Scientist: The target is CyaY, an iron donor protein from Buchnera aphidicola, possibly just one domain of it. The site is a face of beta strands with neighboring loops and a bit of helix.

The target sequence is MQMDNNQYHQLVDHVMLQIQNYLDFYINSHEIDCEIKYNMLIIEFKNKNQIIINKQEFLQEIWMATKDTGYHFQYKNQNWICKRTDINFWTIISQCCFLECNVPFYFNQKK

The starting 66-residue minibinder is MKELIDFIFEAIIGILSGKLSQEEKEKIKEILEEYGIEVDEETVKDGKKFRMALTEKLYELEEALQ

Computed backbone of the complex, before any changes:
Amino acid sequence: MQMDNNQYHQLVDHVMLQIQNYLDFYINSHEIDCEIKYNMLIIEFKNKNQIIINKQEFLQEIWMATKDTGYHFQYKNQNWICKRTDINFWTIISQCCFLECNVPFYFNQKK
Amino acid sequence: MKELIDFIFEAIIGILSGKLSQEEKEKIKEILEEYGIEVDEETVKDGKKFRMALTEKLYELEEALQ
Repeated sequence: MQMDNNQYHQLVDHVMLQIQNYLDFYINSHEIDCEIKYNMLIIEFKNKNQIIINKQEFLQEIWMATKDTGYHFQYKNQNWICKRTDINFWTIISQCCFLECNVPFYFNQKK
Repeated sequence: MKELIDFIFEAIIGILSGKLSQEEKEKIKEILEEYGIEVDEETVKDGKKFRMALTEKLYELEEALQ
């Protein structure tokens, strides 16, 4: 489905706020800093590694940069799905955060 | 424009890896200069400053496409 620009930003802003809200809970336990700057969300872990998530409006994608690789996500069936692996965004970011902190993350925990 | 955005994104990943040599960082700087983007030598040497500078430039490029 092709989104207009307002829909795209609403969806991605919701994703970024969900991450920020979750990590605010974690800050006291794991020294994780989360900052939304410009059109990007920057996560900095205790070890100083970062994950950078940015909007790609013209492609209607979310891009994620990590120390190991980059990911590109498309919105499909109400989920952000990695173009390369078909794994959803929440699984990938949880795996990346686990690698940095060695504890599980549950960003999108719905019963 | 997309070529430059892709290059900056890949450069950010490389810097995040912590495995870029100083020569590779200087090559990135040279390529950015071909696009009219200057990053001073002190910024290139400090990986955190370099990532931040590239992140800001990526945002500026995305805004210019608006």

How do they meet?

Colleague: Through the binder's first and fourth helices. All structures and binding outcomes here come from computation, with nothing measured experimentally.

Scientist: In L16V/Y59F, the first helix's Leu16 starts against target Gln50, Ala65, Thr66 and Lys67, and the fourth helix's Tyr59 against target Tyr38 and Asn39. Is predicted binding stronger or weaker?

Colleague: Much weaker, with no reliable placement of the binder. Valine may be too short, though the lost hydroxyl could also matter.

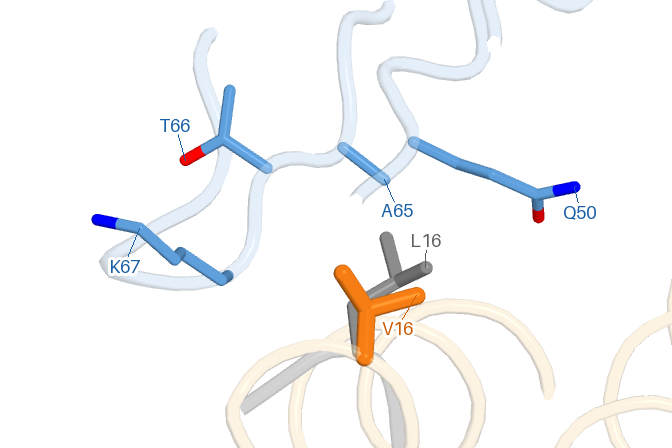
L16V on the earlier pose near target Gln50, Ala65 and Lys67, with the old side chain gray, the new orange and target residues blue. The close-ups each come from a single predicted structure, whose polar contacts are dashed; a bond that most other predictions lack is treated as absent in the text.

Scientist: F9Q/I13V changes the first helix, where Phe9 covers target Trp63, Met64, Ala65, Gly70 and His72, and Ile13 meets Ala65, Thr69 and Gly70. Would predicted binding be unaffected?

Colleague: Essentially, yes. Gln9 keeps only Trp63 and Val13 loses Gly70, but binder Ile12 and Leu58 now reach Trp63, perhaps compensating.

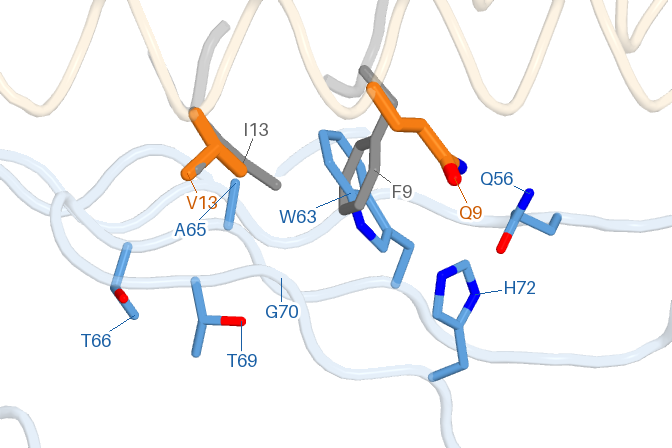
F9Q/I13V beside target Trp63, Ala65 and Thr69.

Scientist: Consider T55W/L58V in the fourth helix. Thr55 rests on target Met40, and Leu58 grazes target Asn54. Does it raise, lower or preserve predicted binding?

Colleague: Lowers it sharply. Trp55 adds target Ile52 and Asn54, while Val58 only brushes Gln56. The bulky ring may fit poorly, or valine may be too small.

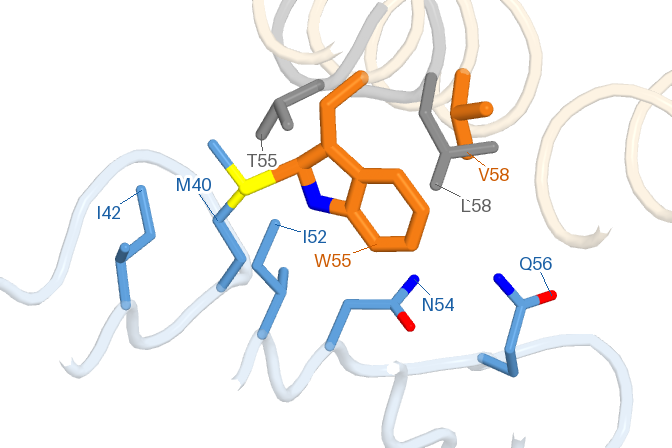
T55W/L58V with target Met40, Ile52 and Asn54.

Scientist: I5A trims the first helix's Ile5, which lies against target Trp63. Stronger or weaker in the prediction?

Colleague: Neither; about equal. Alanine still touches Trp63, so the larger side chain seems dispensable.

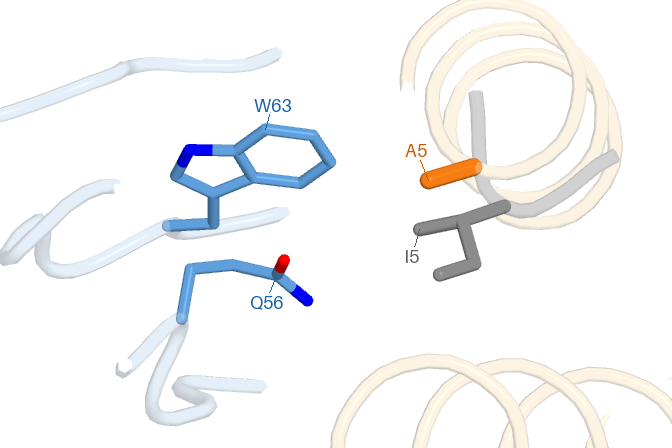
I5A near target Gln56 and Trp63.

Scientist: F9E/L16P replaces the ring on target Trp63 and the leucine by target Ala65. Is binding expected to stay unchanged?

Colleague: No, it would plunge, and no dependable complex emerges. Proline disrupts helices and glutamate puts charge on a packed surface; either could contribute.

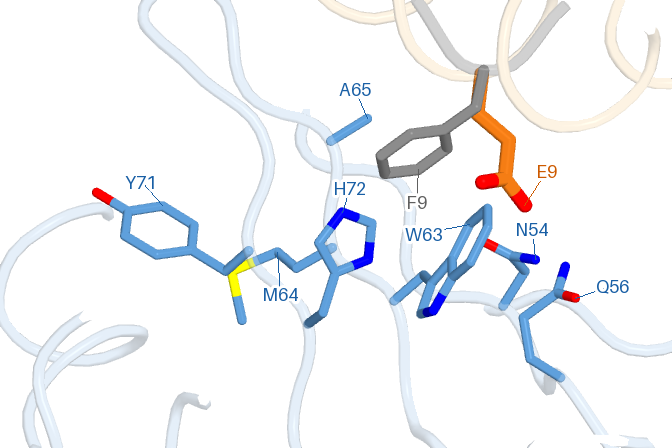
F9E on the earlier pose, near target Trp63, Ala65 and His72.

Scientist: Take D6E/T55M. The first helix's Asp6 skims target Trp63, and Thr55 touches target Met40. What happens to predicted binding?

Colleague: It rises greatly, making this the best design so far. Glu6 packs against Trp63, and Met55 spans target Tyr38, Met40, Ile42 and Ile52. Binder Glu62 gains a hydrogen bond to target Asn54, while binder Lys48 loses its salt bridge to target Glu44. Flexible methionine plausibly suits that hydrophobic patch, though neither substitution is isolated.

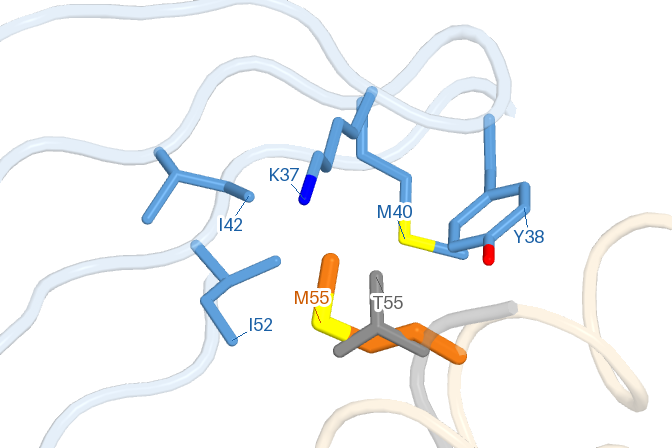
T55M among target Tyr38, Met40, Ile42 and Ile52.

Scientist: In E56A/Q66N, the fourth helix's Glu56 starts on target Tyr38, and terminal Gln66 hydrogen-bonds to target Glu57. Stronger or weaker, as modelled?

Colleague: About equal. Both replacements keep those interactions, so the extra length appears unnecessary.

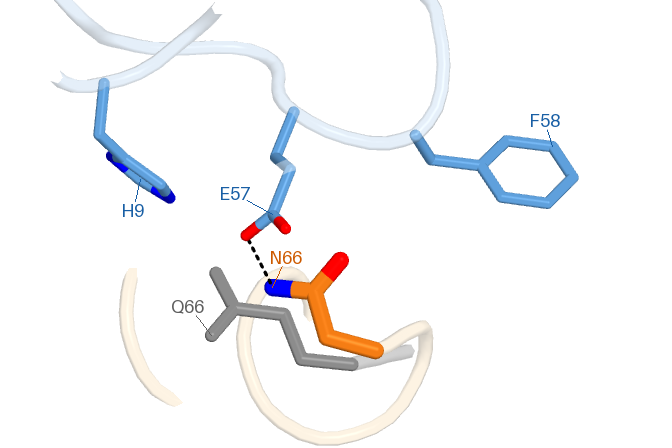
Q66N near target Glu57 and Phe58.

Scientist: Would F9L, replacing the ring that stretches from target Trp63 to His72, leave predicted binding unaffected?

Colleague: No, it would drop steeply. Leu9 retains only Trp63. Binder Ile12 gains that tryptophan, but Ile5 and Glu6 lose it, and Glu62 loses its bond to target Asn54. Being hydrophobic is apparently not enough here.

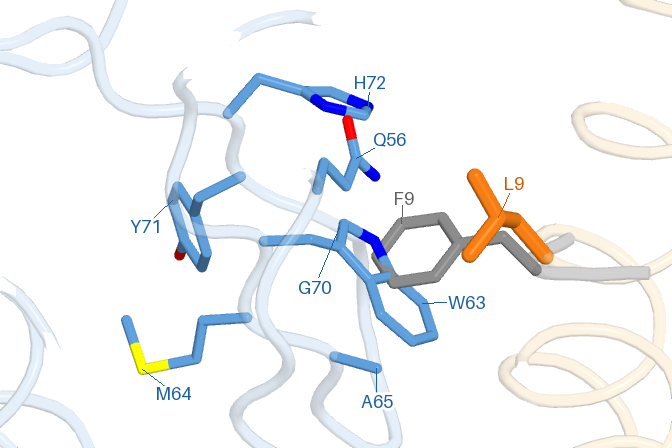
F9L beside target Trp63, Ala65 and His72.

Scientist: Consider L16Y/M55W. Leu16 now sits against target Ile52 and Ala65 through Lys67, and Met55 covers the patch around target Met40. Does predicted binding rise, fall or hold?

Colleague: It falls a long way, leaving the binder's position uncertain. Either large ring could crowd the strand face.

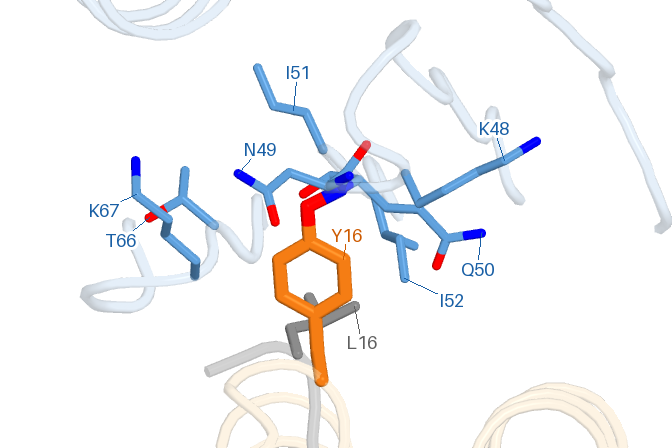
L16Y near target Gln50, Ile52 and Lys67.

Scientist: L16K/E56D changes that same leucine and the glutamate on target Tyr38. Is computed binding stronger or weaker?

Colleague: Far weaker, without a trustworthy pose. Since position 56 tolerates alanine, I suspect lysine's charge beside target Ile52 and Ala65, although aspartate also favors helices less.

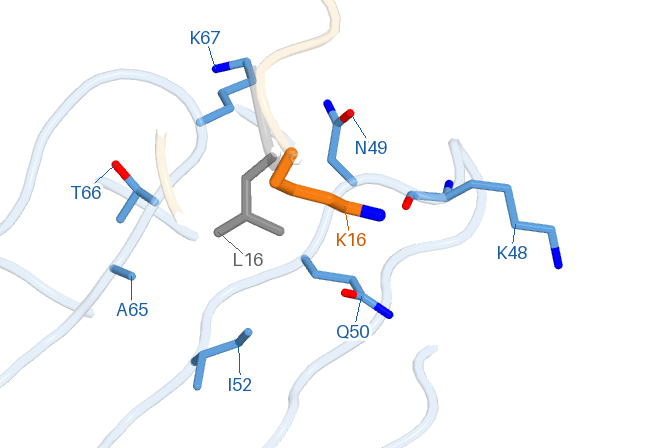
L16K on the earlier pose, near target Ile52, Ala65 and Lys67.

Scientist: What about F9Q alone, replacing the ring over target Trp63, Ala65 and His72? Is predicted binding unaffected?

Colleague: No, it rises, giving a new best design so far. Gln9 touches only Trp63. Binder Ile12 and Ile13 join it there, Glu6 leaves, and Ile5 moves to target Phe58. The helix may settle better, but contacts alone don't explain why glutamine and leucine differ so much.

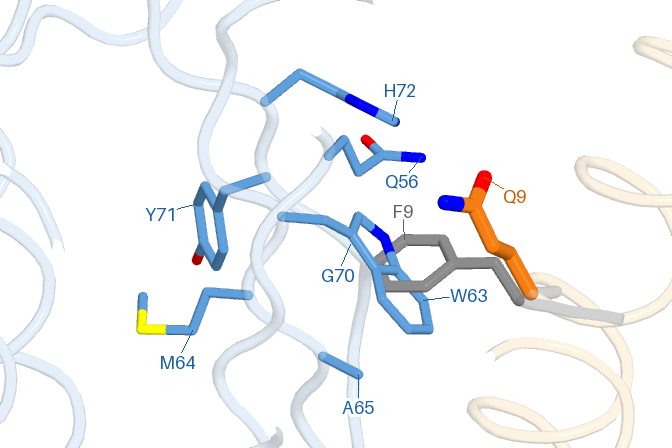
F9Q beside target Gln56, Trp63 and His72.

Scientist: Take R51K/M52D in the fourth helix. Arg51 hydrogen-bonds to target Gln50 and touches Ile52; Met52 lies against target Lys37 and Tyr38. Is predicted binding raised, lowered or preserved?

Colleague: Raised, so both substitutions join the best design so far. Lys51 keeps arginine's contacts, and Asp52 forms a salt bridge with Lys37. That charge pairing is a plausible reason, though the substitutions come together.

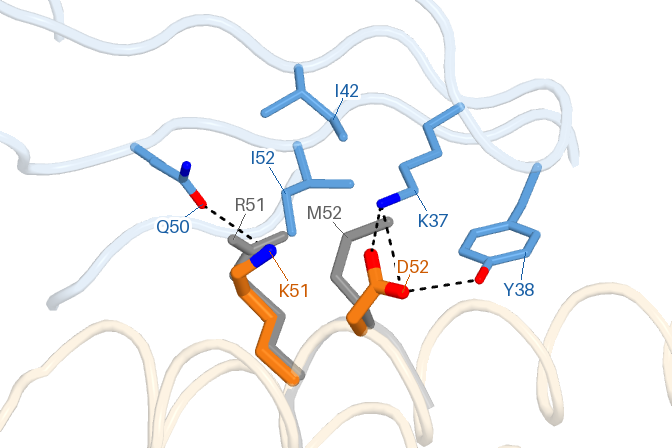
R51K/M52D with target Lys37, Gln50 and Ile52.

Scientist: Q9E puts a charge where Gln9 meets target Trp63. Stronger or weaker in the prediction?

Colleague: Neither. Glu9 keeps Trp63 and adds hydrogen bonds to target Gln56 and His72, perhaps offset by the cost of shedding water. That makes proline the likelier problem in F9E/L16P, although the background differs.

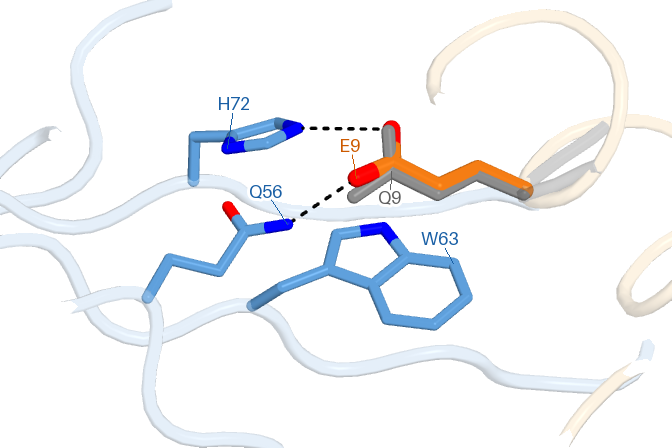
Q9E with target Gln56, Trp63 and His72.

Scientist: Would Y59S, removing the ring against target Tyr38 and Asn39, leave predicted binding unchanged?

Colleague: Yes, essentially. Serine hydrogen-bonds to the backbone of Tyr38, possibly replacing the lost packing. This casts more suspicion on valine in L16V/Y59F.

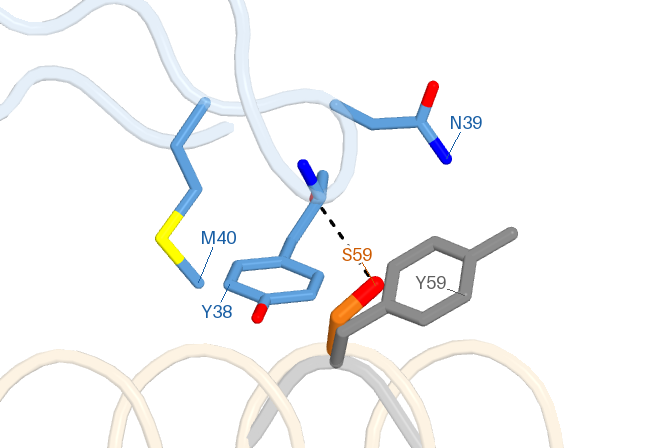
Y59S beside target Tyr38 and Asn39.

Scientist: Consider L58A/L65E. Leu58 now contacts target Met40 and Trp63, and Leu65, late in the fourth helix, contacts target Phe58. Which way does predicted binding go?

Colleague: Far down. Neither replacement holds a stable contact and the binder shifts, separating its Ile13 from target Trp63 and its Met55 from target Ile52. One or both leucines probably anchor the helix.

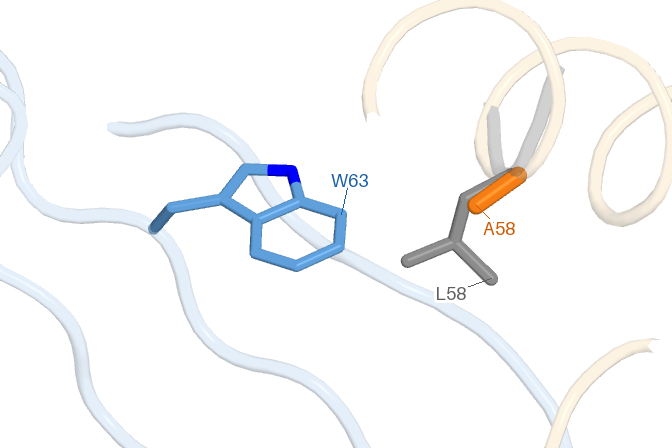
L58A near target Trp63, with the old binder laid onto the new pose.

Scientist: E56L makes the residue on target Tyr38 hydrophobic. Stronger or weaker, as computed?

Colleague: About equal. Leucine keeps that contact, though binder Glu62 loses a hydrogen bond to target Gln56. Position 56 seems undemanding.

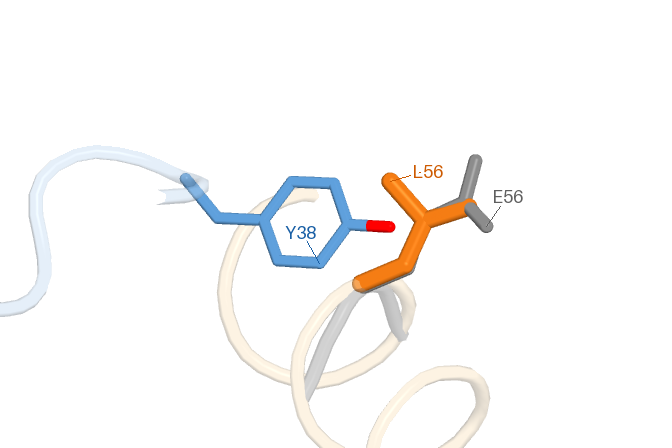
E56L beside target Tyr38.

Scientist: L58F/L65Y enlarges the leucines on target Met40, Trp63 and Phe58. Is predicted binding unaffected?

Colleague: No, it drops heavily. Both rings keep those partners, binder Phe58 adds target Asn54, and binder Gln9 bonds to target Gln56. However, binder Glu62 loses its bond to Asn54, so the bulk may disturb the fit.

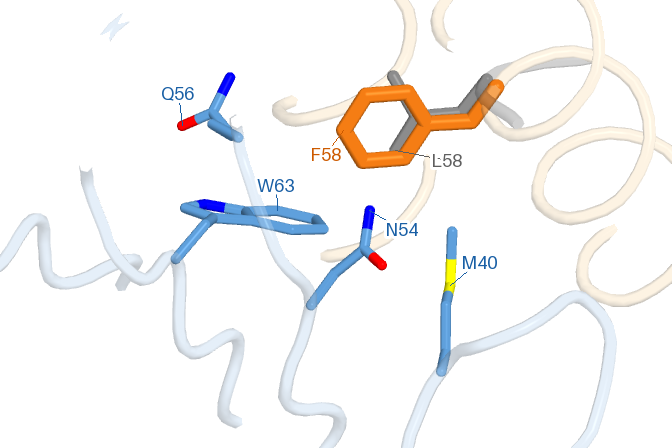
L58F among target Met40, Asn54 and Trp63.

Scientist: Take Q9S/E62N. Gln9 rests on target Trp63, and the fourth helix's Glu62 hydrogen-bonds to target Asn54 and Gln56. Does it raise, lower or preserve predicted binding?

Colleague: Lowers it greatly, with no convincing docked arrangement. The shorter side chains may fall short of their partners, but their effects can't be separated.

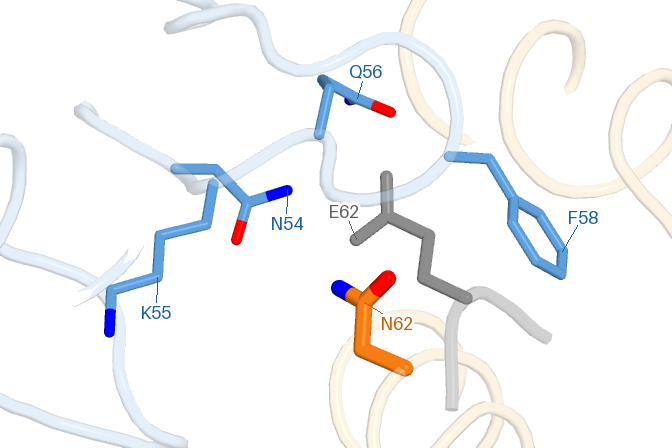
E62N near target Asn54 and Gln56.

Scientist: I5V shortens Ile5, now against target Phe58. Is predicted binding stronger or weaker?

Colleague: Neither. Valine merely grazes target Gln56, suggesting the Phe58 contact contributes little.

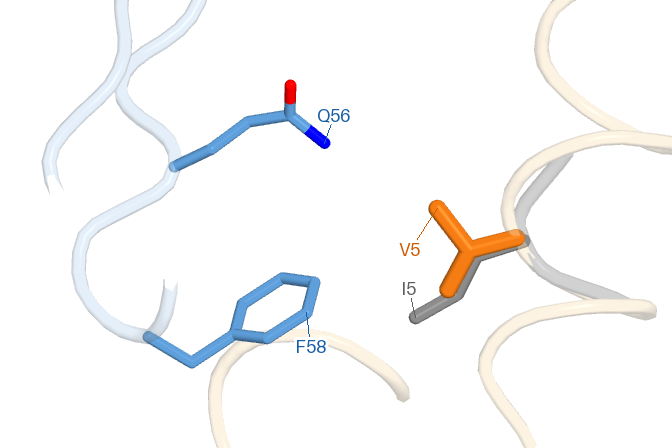
I5V near target Gln56 and Phe58.

Scientist: Which design comes out best overall?

Colleague: The one carrying D6E/F9Q/R51K/M52D/T55M, with a confidently modelled interface and far better predicted binding than the start.

Its sequence is MKELIEFIQEAIIGILSGKLSQEEKEKIKEILEEYGIEVDEETVKDGKKFKDALMEKLYELEEALQ

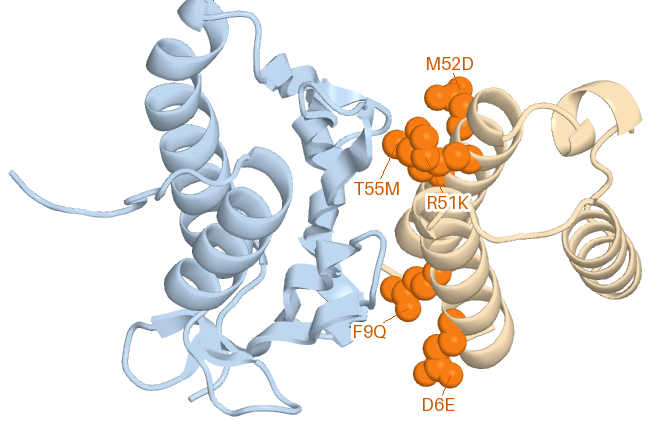
The final complex, with the target pale blue, the binder pale orange and side chains differing from the start as orange spheres.

Scientist: So what does this target want from a binder?

Colleague: The predictions favor medium-sized hydrophobic side chains: Leu16 by target Ile52 and Ala65, Met55 on the patch around target Met40, Ile12, Ile13 and Leu58 around target Trp63, and Leu65 on target Phe58. They also favor glutamine or glutamate at binder position 9, Lys51 by target Gln50, Asp52 facing target Lys37, and Glu62 reaching target Asn54 and Gln56. Binder positions 5, 56, 59 and 66 look more forgiving.

The predictions argue against leucine at 9, replacing Leu16, tryptophan at 55, shrinking or enlarging Leu58, charge or bulk at 65, and shortening 9 and 62 together. Apart from leucine at 9, those cautions rest on paired substitutions, so individual blame remains uncertain.